# Side-chain swaps in a minibinder against a helicase associated domain

The target is a helicase associated domain-containing protein from Ohtaekwangia sp., possibly just one domain of it.

Target sequence: QLLTKIGLNLSFSFQNVWTEKFQELVTFKKKFGHLQIPTTTTEYRPLHTWAKHQREAYHAGSISKDRYDLLDGIGFNWNPPTGRRKLKK

Starting binder: EEEEEEDEDSEEERRAVRFLKRMMRQLEEFKQEIKREAARSGGGGDEEVREAIKLLRRLAEEFREQFRDFLDEYPDNPELRDLFELFLKIFEN

Predicted starting complex, target first:
Amino acid sequence: QLLTKIGLNLSFSFQNVWTEKFQELVTFKKKFGHLQIPTTTTEYRPLHTWAKHQREAYHAGSISKDRYDLLDGIGFNWNPPTGRRKLKK
Amino acid sequence: EEEEEEDEDSEEERRAVRFLKRMMRQLEEFKQEIKREAARSGGGGDEEVREAIKLLRRLAEEFREQFRDFLDEYPDNPELRDLFELFLKIFEN
């Protein structure tokens, strides 16, 4: 169907962006041995925010099975200690 | 030498802007194609049209999240901020 085809092409483009960020997370784990991404350095601030958005998608029920499986497969923590500290630096 | 380093960083940032413009254009075209197909099938009664509307909604939400990621990555780019405001005007109204 034409409409479905158009929608899938868009989804593919967004998936490429997602995959690049996922590889950054994998590289982080490879370098540091864990997935506790700091907020105190500008280098990793975007990756920390991206990880937060994946948790939001998971809890909203909107994360795809493939994305869940990839993140879960590297030991991603879906329920970290609360982010109540709005001054997390 | 300095110009070349700025060109590479600027090029990555410009690629992000071009990508977001392209995706926003393609989302708007998808929205318009849904409207055309709905008119051809007598409103929104066609299952293909209803499914496409649901998909458009999900894609717009995904696009908003990716926009947020780019805004965080390039916080000093005013063109990104302007594009995000345009996106909200088009898809949040």

None of these binders was made or assayed, so all structures and binding effects are predictions.

## E37Y/D72L

Binder E37 rests against target L3, while binder D72 grazes target P46 and T49. How do tyrosine and leucine compare with the parent, the best design so far?

Result: The variant ranks worse and is dropped. It has no reliable modelled pose, so the cause is unclear.

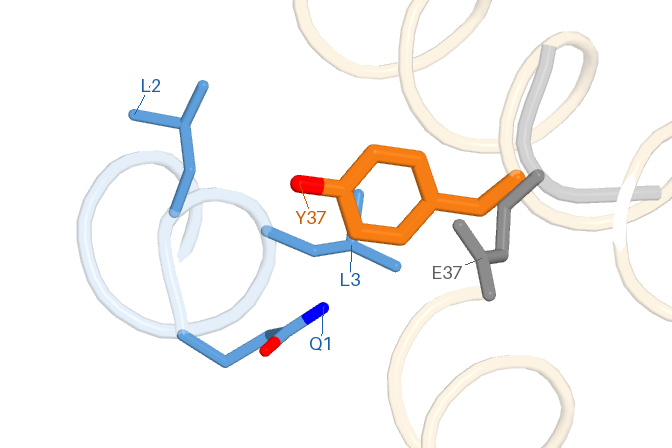
E37Y near target Q1, L2 and L3, with the old side chain gray, the new one orange and target residues blue. Dashes in these pictures mark polar contacts in a single prediction; the description keeps to bonds found in a majority of the models.

## Q26P/Q66E

Binder Q26 touches target L10. Binder Q66 contacts target F14 and V17 and hydrogen-bonds to F14's backbone. What do proline and glutamate do?

Result: The calculation disfavors the pair and cannot place the binder with confidence. Proline may disrupt helix 1, or the new charge may suit nonpolar neighbors poorly.

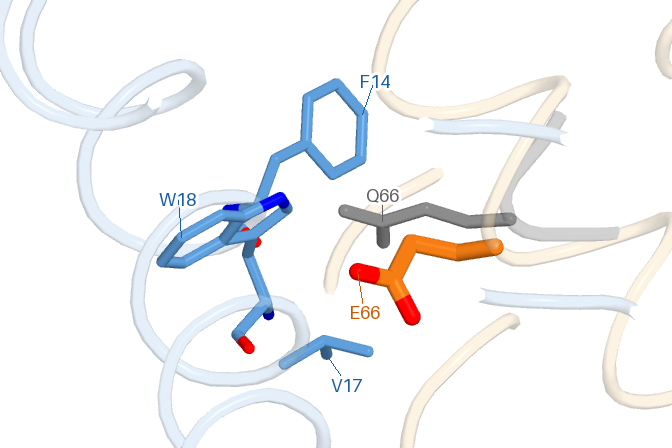
Q66E, overlaid on the parent's pose, near target F14, V17 and W18.

## Q26R/E65P

Binder Q26 lies against target L10, and binder E65 sits near the like charge of target E56. What follows from arginine and proline?

Result: The swaps are predicted to impair binding, leaving the pose uncertain. A proline inside helix 2 could outweigh any relief of repulsion.

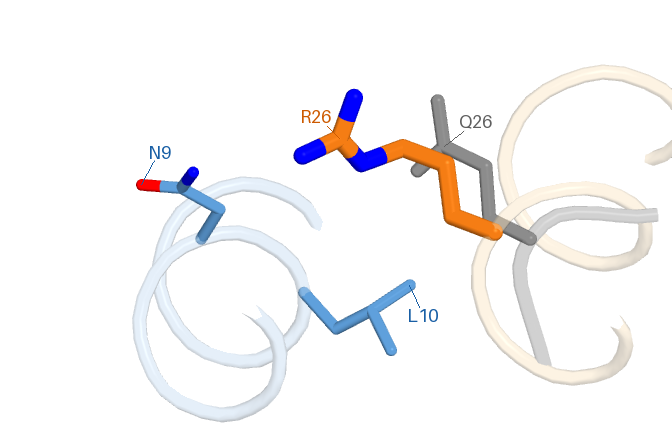
Q26R, overlaid on the parent's pose, near target N9 and L10.

## F70E

Binder F70, in helix 2, only brushes target V17. How does glutamate fare?

Result: It ranks worse, with no dependable pose. The slim contact hardly explains this; the ring may support the binder's own fold.

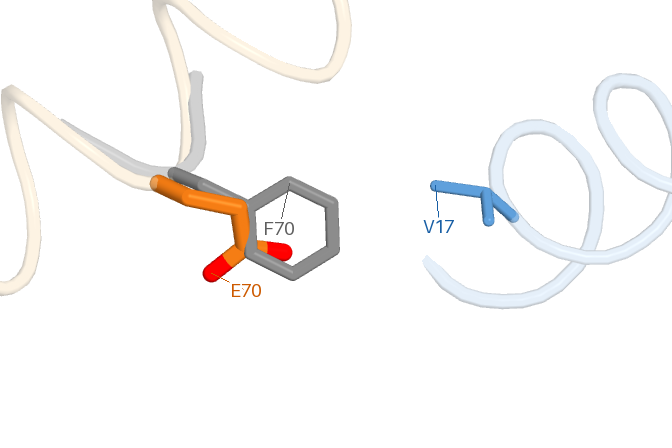
F70E, overlaid on the parent's pose, near target V17.

## L59A

Binder L59, in helix 2, nestles against target L10, S11 and F14. What happens with alanine?

Result: The swap is expected to reduce affinity, and the pose becomes uncertain. Alanine probably leaves a gap while offering no side-chain hydrogen bond in return.

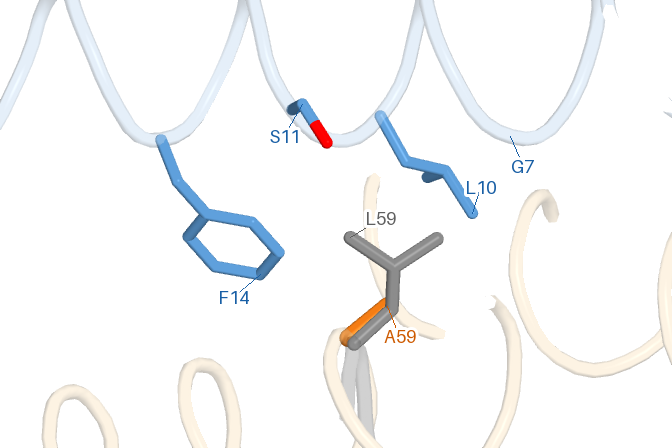
L59A near target G7, L10, S11 and F14.

## M23I/Q66L

Binder M23 touches target S13 and F14, while binder Q66 meets target V17 and hydrogen-bonds to F14's backbone. How do isoleucine and leucine compare?

Result: The calculation disfavors them and finds no trustworthy pose, so the starting design remains the parent. Like glutamate, leucine lacks glutamine's side-chain hydrogen-bond donor, though neither was tried alone.

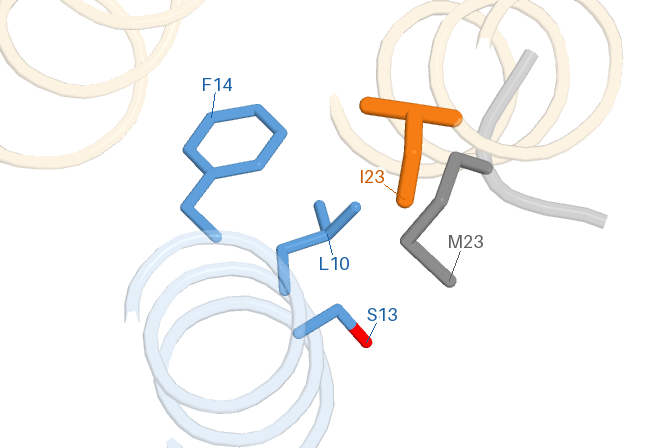
M23I near target L10, S13 and F14.

## E11L/L59N

Binder E11 makes no lasting target contact, whereas binder L59 meets target L10, S11 and F14. What comes of leucine at 11 and asparagine at 59?

Result: The pair is predicted to improve binding and becomes the parent. N59 still touches target L10 and F14, and hydrogen-bonds to S11 and the backbones of G7 and S11. Binder E48 also gains a hydrogen bond to target L2's backbone. The amide plausibly suits the helix backbone exposed around glycine, although binder L11, still off the interface, may contribute.

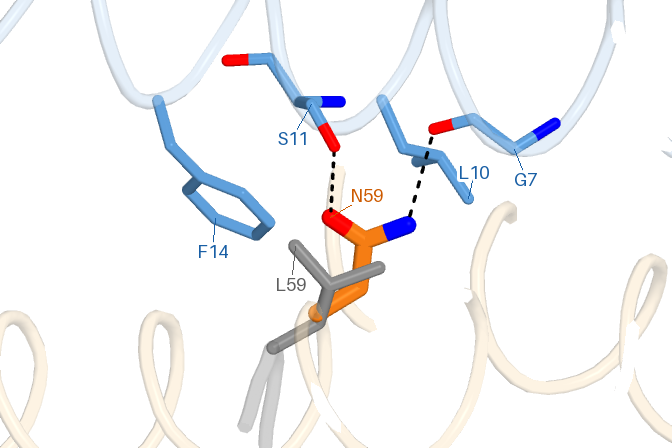
L59N near target G7, L10, S11 and F14.

## L27F/E62W

Binder L27 skims target L10 and F14. Binder E62 touches target F14 and forms a salt bridge with R67. What do two aromatic rings do here?

Result: The variant ranks far worse and cannot be placed reliably. Tryptophan cannot make the salt bridge, and either ring might crowd target F14.

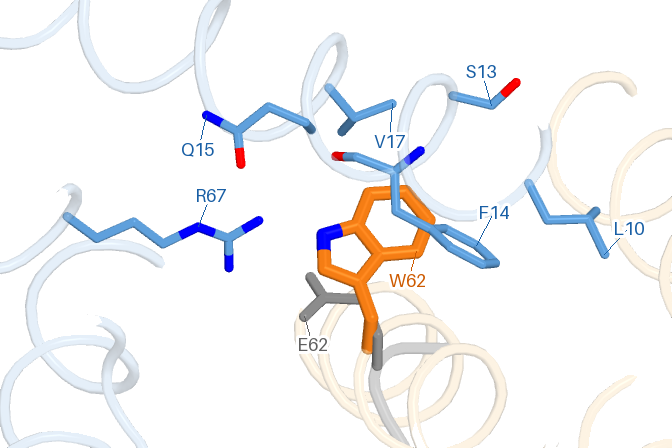
E62W, overlaid on the parent's pose, near target L10, S13, F14, Q15, V17 and R67.

## I34V/E47P/D69Y

Binder I34 touches target L3, binder E47 has no regular partner, and binder D69 hydrogen-bonds to target H53. How does this combination fare?

Result: It is expected to enhance affinity greatly and is carried forward. Y69 lies against target T49, W50 and H53 and hydrogen-bonds to P46's backbone. Binder D72 gains a salt bridge with target K52, and binder E73 a hydrogen bond to target T49, while binder E48 loses its hold on target L2 and L3. Binder V34 still meets target L3, and binder P47 makes no contact. Tyrosine's broad ring and hydroxyl are the likeliest explanation, but the swap is not isolated.

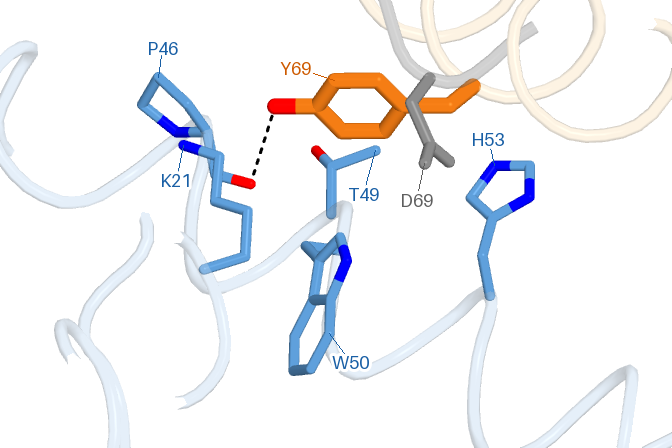
D69Y near target K21, P46, T49, W50 and H53.

## E12Q

Binder E12, in helix 1, has no persistent target contact. Does its charge matter?

Result: The ranking is about level, and the parent stays. Glutamine finds no partner either.

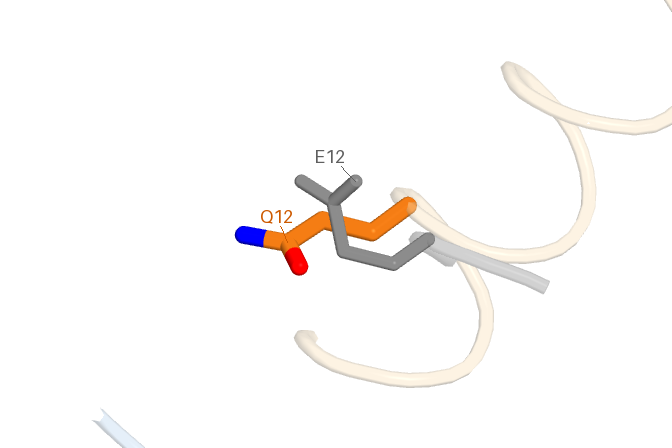
E12Q, with no target residue close enough to draw.

## F19L/E37I

In helix 1, binder F19 leans on target V17 and binder E37 on target L3. What do leucine and isoleucine change?

Result: They are predicted to impair binding severely. I37 keeps its contact, but L19 scarcely reaches target V17. Binder F30 loses target L10, and N59 its hydrogen bond to target S11's backbone. A smaller side chain at 19 may let the helices shift, though I37 could share the blame.

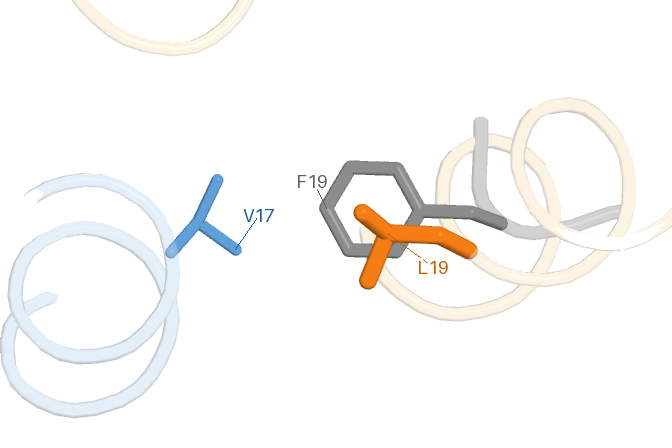
F19L near target V17.

## F19L/E33L/R68A

Binder F19 touches target V17 and binder E33 touches target L3. Binder R68 lies against target H53 and pairs with E56. What is the effect of two leucines and an alanine?

Result: The variant ranks worse. L19 holds target V17 this time, but L33 only grazes target L3 and I6, and A68 hardly reaches H53. The lost salt bridge is one plausible cost.

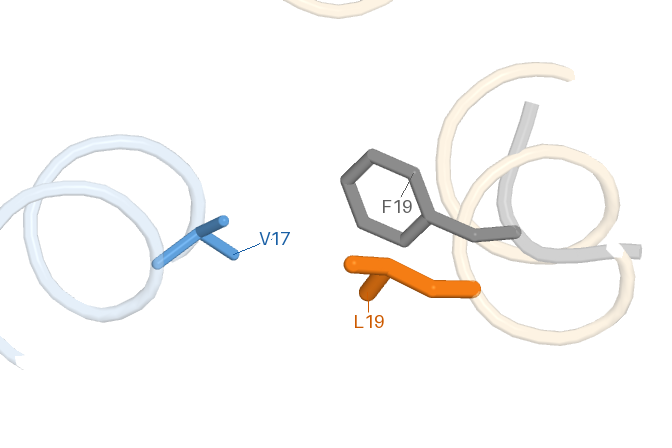
F19L beside target V17.

## E73L

Binder E73, in helix 2, forms a salt bridge with target R45, hydrogen-bonds to T49 and touches P46. How does leucine compare?

Result: The calculation favors it, making this the new parent. L73 fits against target R45 and P46, and its backbone hydrogen-bonds to R45. Nonpolar contact with proline and arginine's carbon stem, together with that bond, may be worth more than an exposed salt bridge.

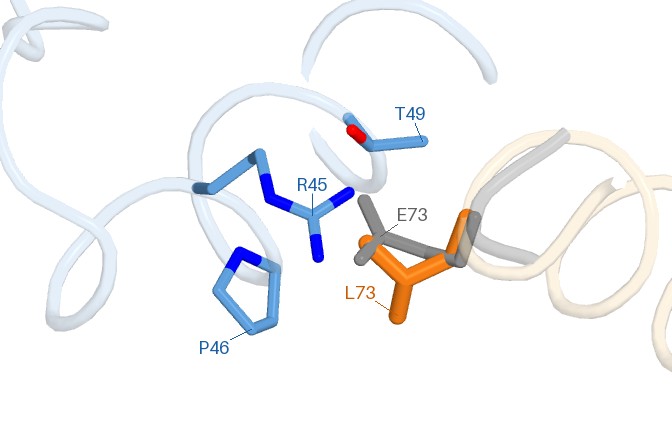
E73L near target R45, P46 and T49.

## E12Q/V49I/E85A

Binder E12, V49 and E85, one in each helix, all lack lasting target contacts. What happens when they change together?

Result: Predicted binding is essentially unchanged, and the parent stays. Q12 brushes target P46 and I49 brushes target L3, while binder V34 loses L3. These shifts seem too peripheral to matter.

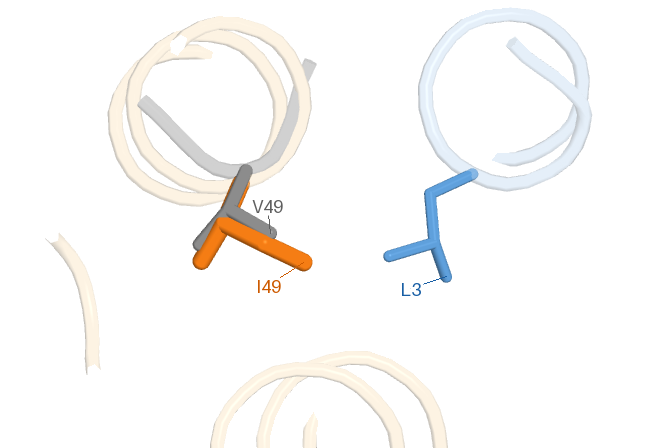
V49I near target L3.

## F30N/A52E

Binder F30 covers target L3, I6, G7 and L10, and binder A52 touches target L3. How do polar replacements fare?

Result: The variant ranks about the same and is not kept. N30 retains only target I6 and L10, and binder N59 loses a hydrogen bond to target S11. E52 touches target L3 and hydrogen-bonds to T4, which may offset the losses.

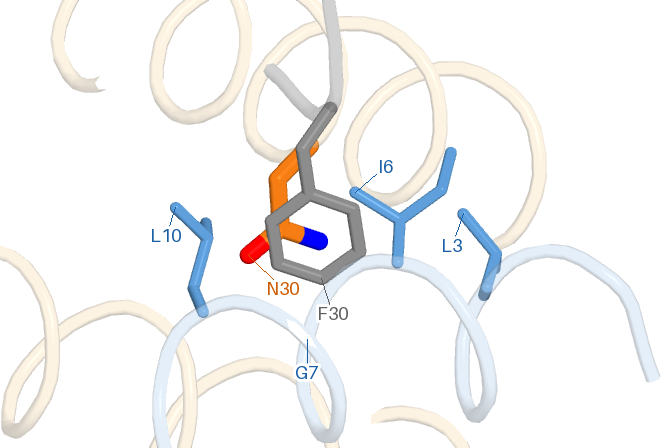
F30N near target L3, I6, G7 and L10.

## E5L

Binder E5, near the N-terminus, does not engage the target. What does leucine do?

Result: The calculation has no real preference, so the parent stands. Leucine also stays out of contact.

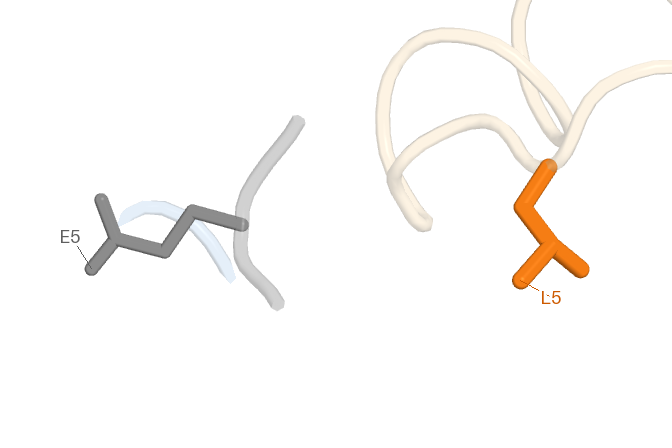
E5L, with the parent overlaid on the new pose and no target residue close enough to draw.

## E33L/L73Y

Binder E33 grazes target L3. Binder L73 touches target R45 and P46, with its backbone hydrogen-bonded to R45. What follows from leucine and tyrosine?

Result: The pair is expected to reduce affinity sharply. L33 just skims target L3 and I6, while Y73 keeps both neighbors but loses the hydrogen bond. The ring may be too bulky, although E33L also appeared in an earlier disfavored variant.

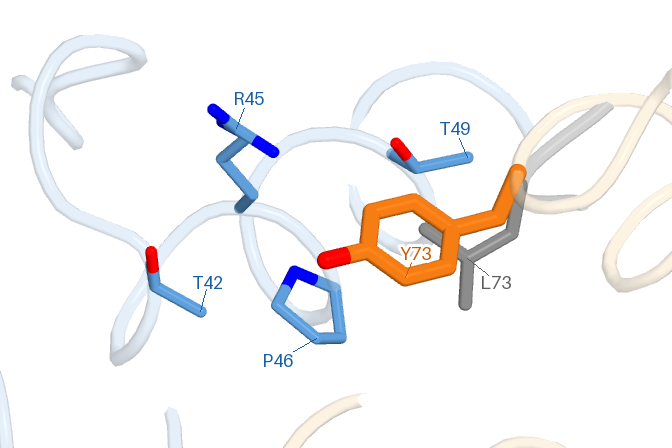
L73Y near target T42, R45, P46 and T49.

## Q26A/F30Y/L55A

Binder Q26 meets target L10, binder F30 spans target L3 to L10, and binder L55 touches target T4, G7 and L8. How do two alanines and a tyrosine compare?

Result: The ranking hardly moves, and the parent is retained. A26 scarcely reaches target L10, and A55 loses its contacts. Y30 preserves the ring's contacts and adds a hydrogen bond to target L3's backbone, perhaps compensating.

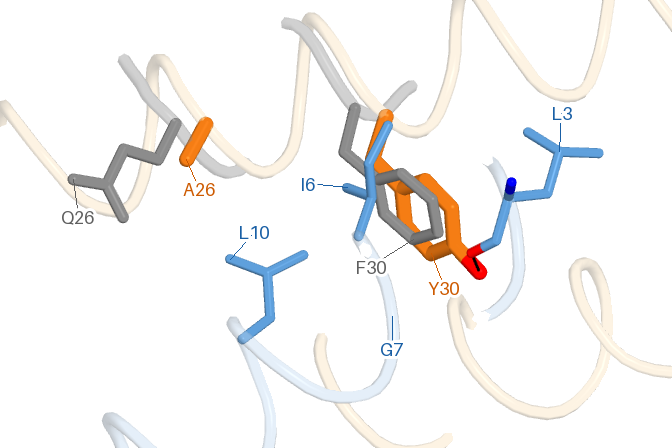
F30Y and Q26A near target L3, I6, G7 and L10.

## E5D

Binder E5 has no regular target partner. Does a shorter acid make a difference?

Result: Predicted binding stays about the same. Aspartate makes no lasting contact either, and the parent is unchanged.

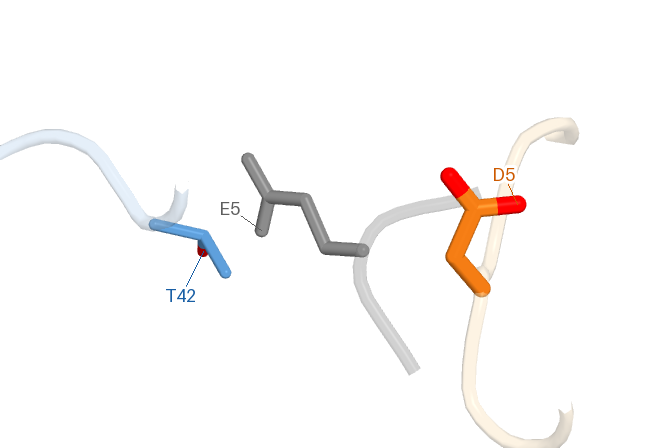
E5D with target T42.

## The final design

The best design carries E11L/I34V/E47P/L59N/D69Y/E73L. It ranks far better than the start, and its interface is predicted with confidence.

Final binder: EEEEEEDEDSLEERRAVRFLKRMMRQLEEFKQEVKREAARSGGGGDPEVREAIKLLRRNAEEFREQFRYFLDLYPDNPELRDLFELFLKIFEN

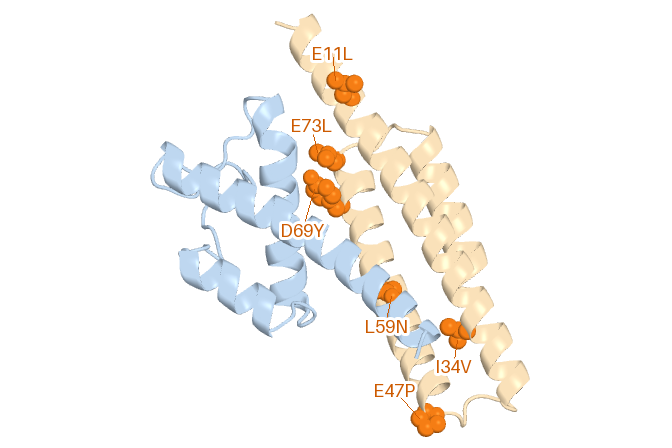
The final complex, with the target pale blue, the binder pale orange and side chains changed from the start as orange spheres.

## What this target wants

Along the target's surface from L3 to V17, the predictions favor mostly nonpolar cover from binder F19, M23, F30, L55 and F63. Polar groups fit where they have partners: binder N59 at target G7 and S11, and binder E48 at the target's N-terminal backbone. Binder Q66 is best left against target F14.

On the neighboring target helix, they favor tyrosine at binder 69 against T49 and W50, and leucine at binder 73 against R45 and P46. Salt bridges complete the modelled interface, joining binder E62, R68 and D72 to target R67, E56 and K52, respectively.

The predictions disfavor binder swaps L59A and F70E individually. Evidence from combined swaps also cautions against mid-helix prolines, aromatic bulk at 27, 62 or 73, leucine at 19 or 33, and replacing E37 or R68. Binder positions 5 and 12 seem to matter little.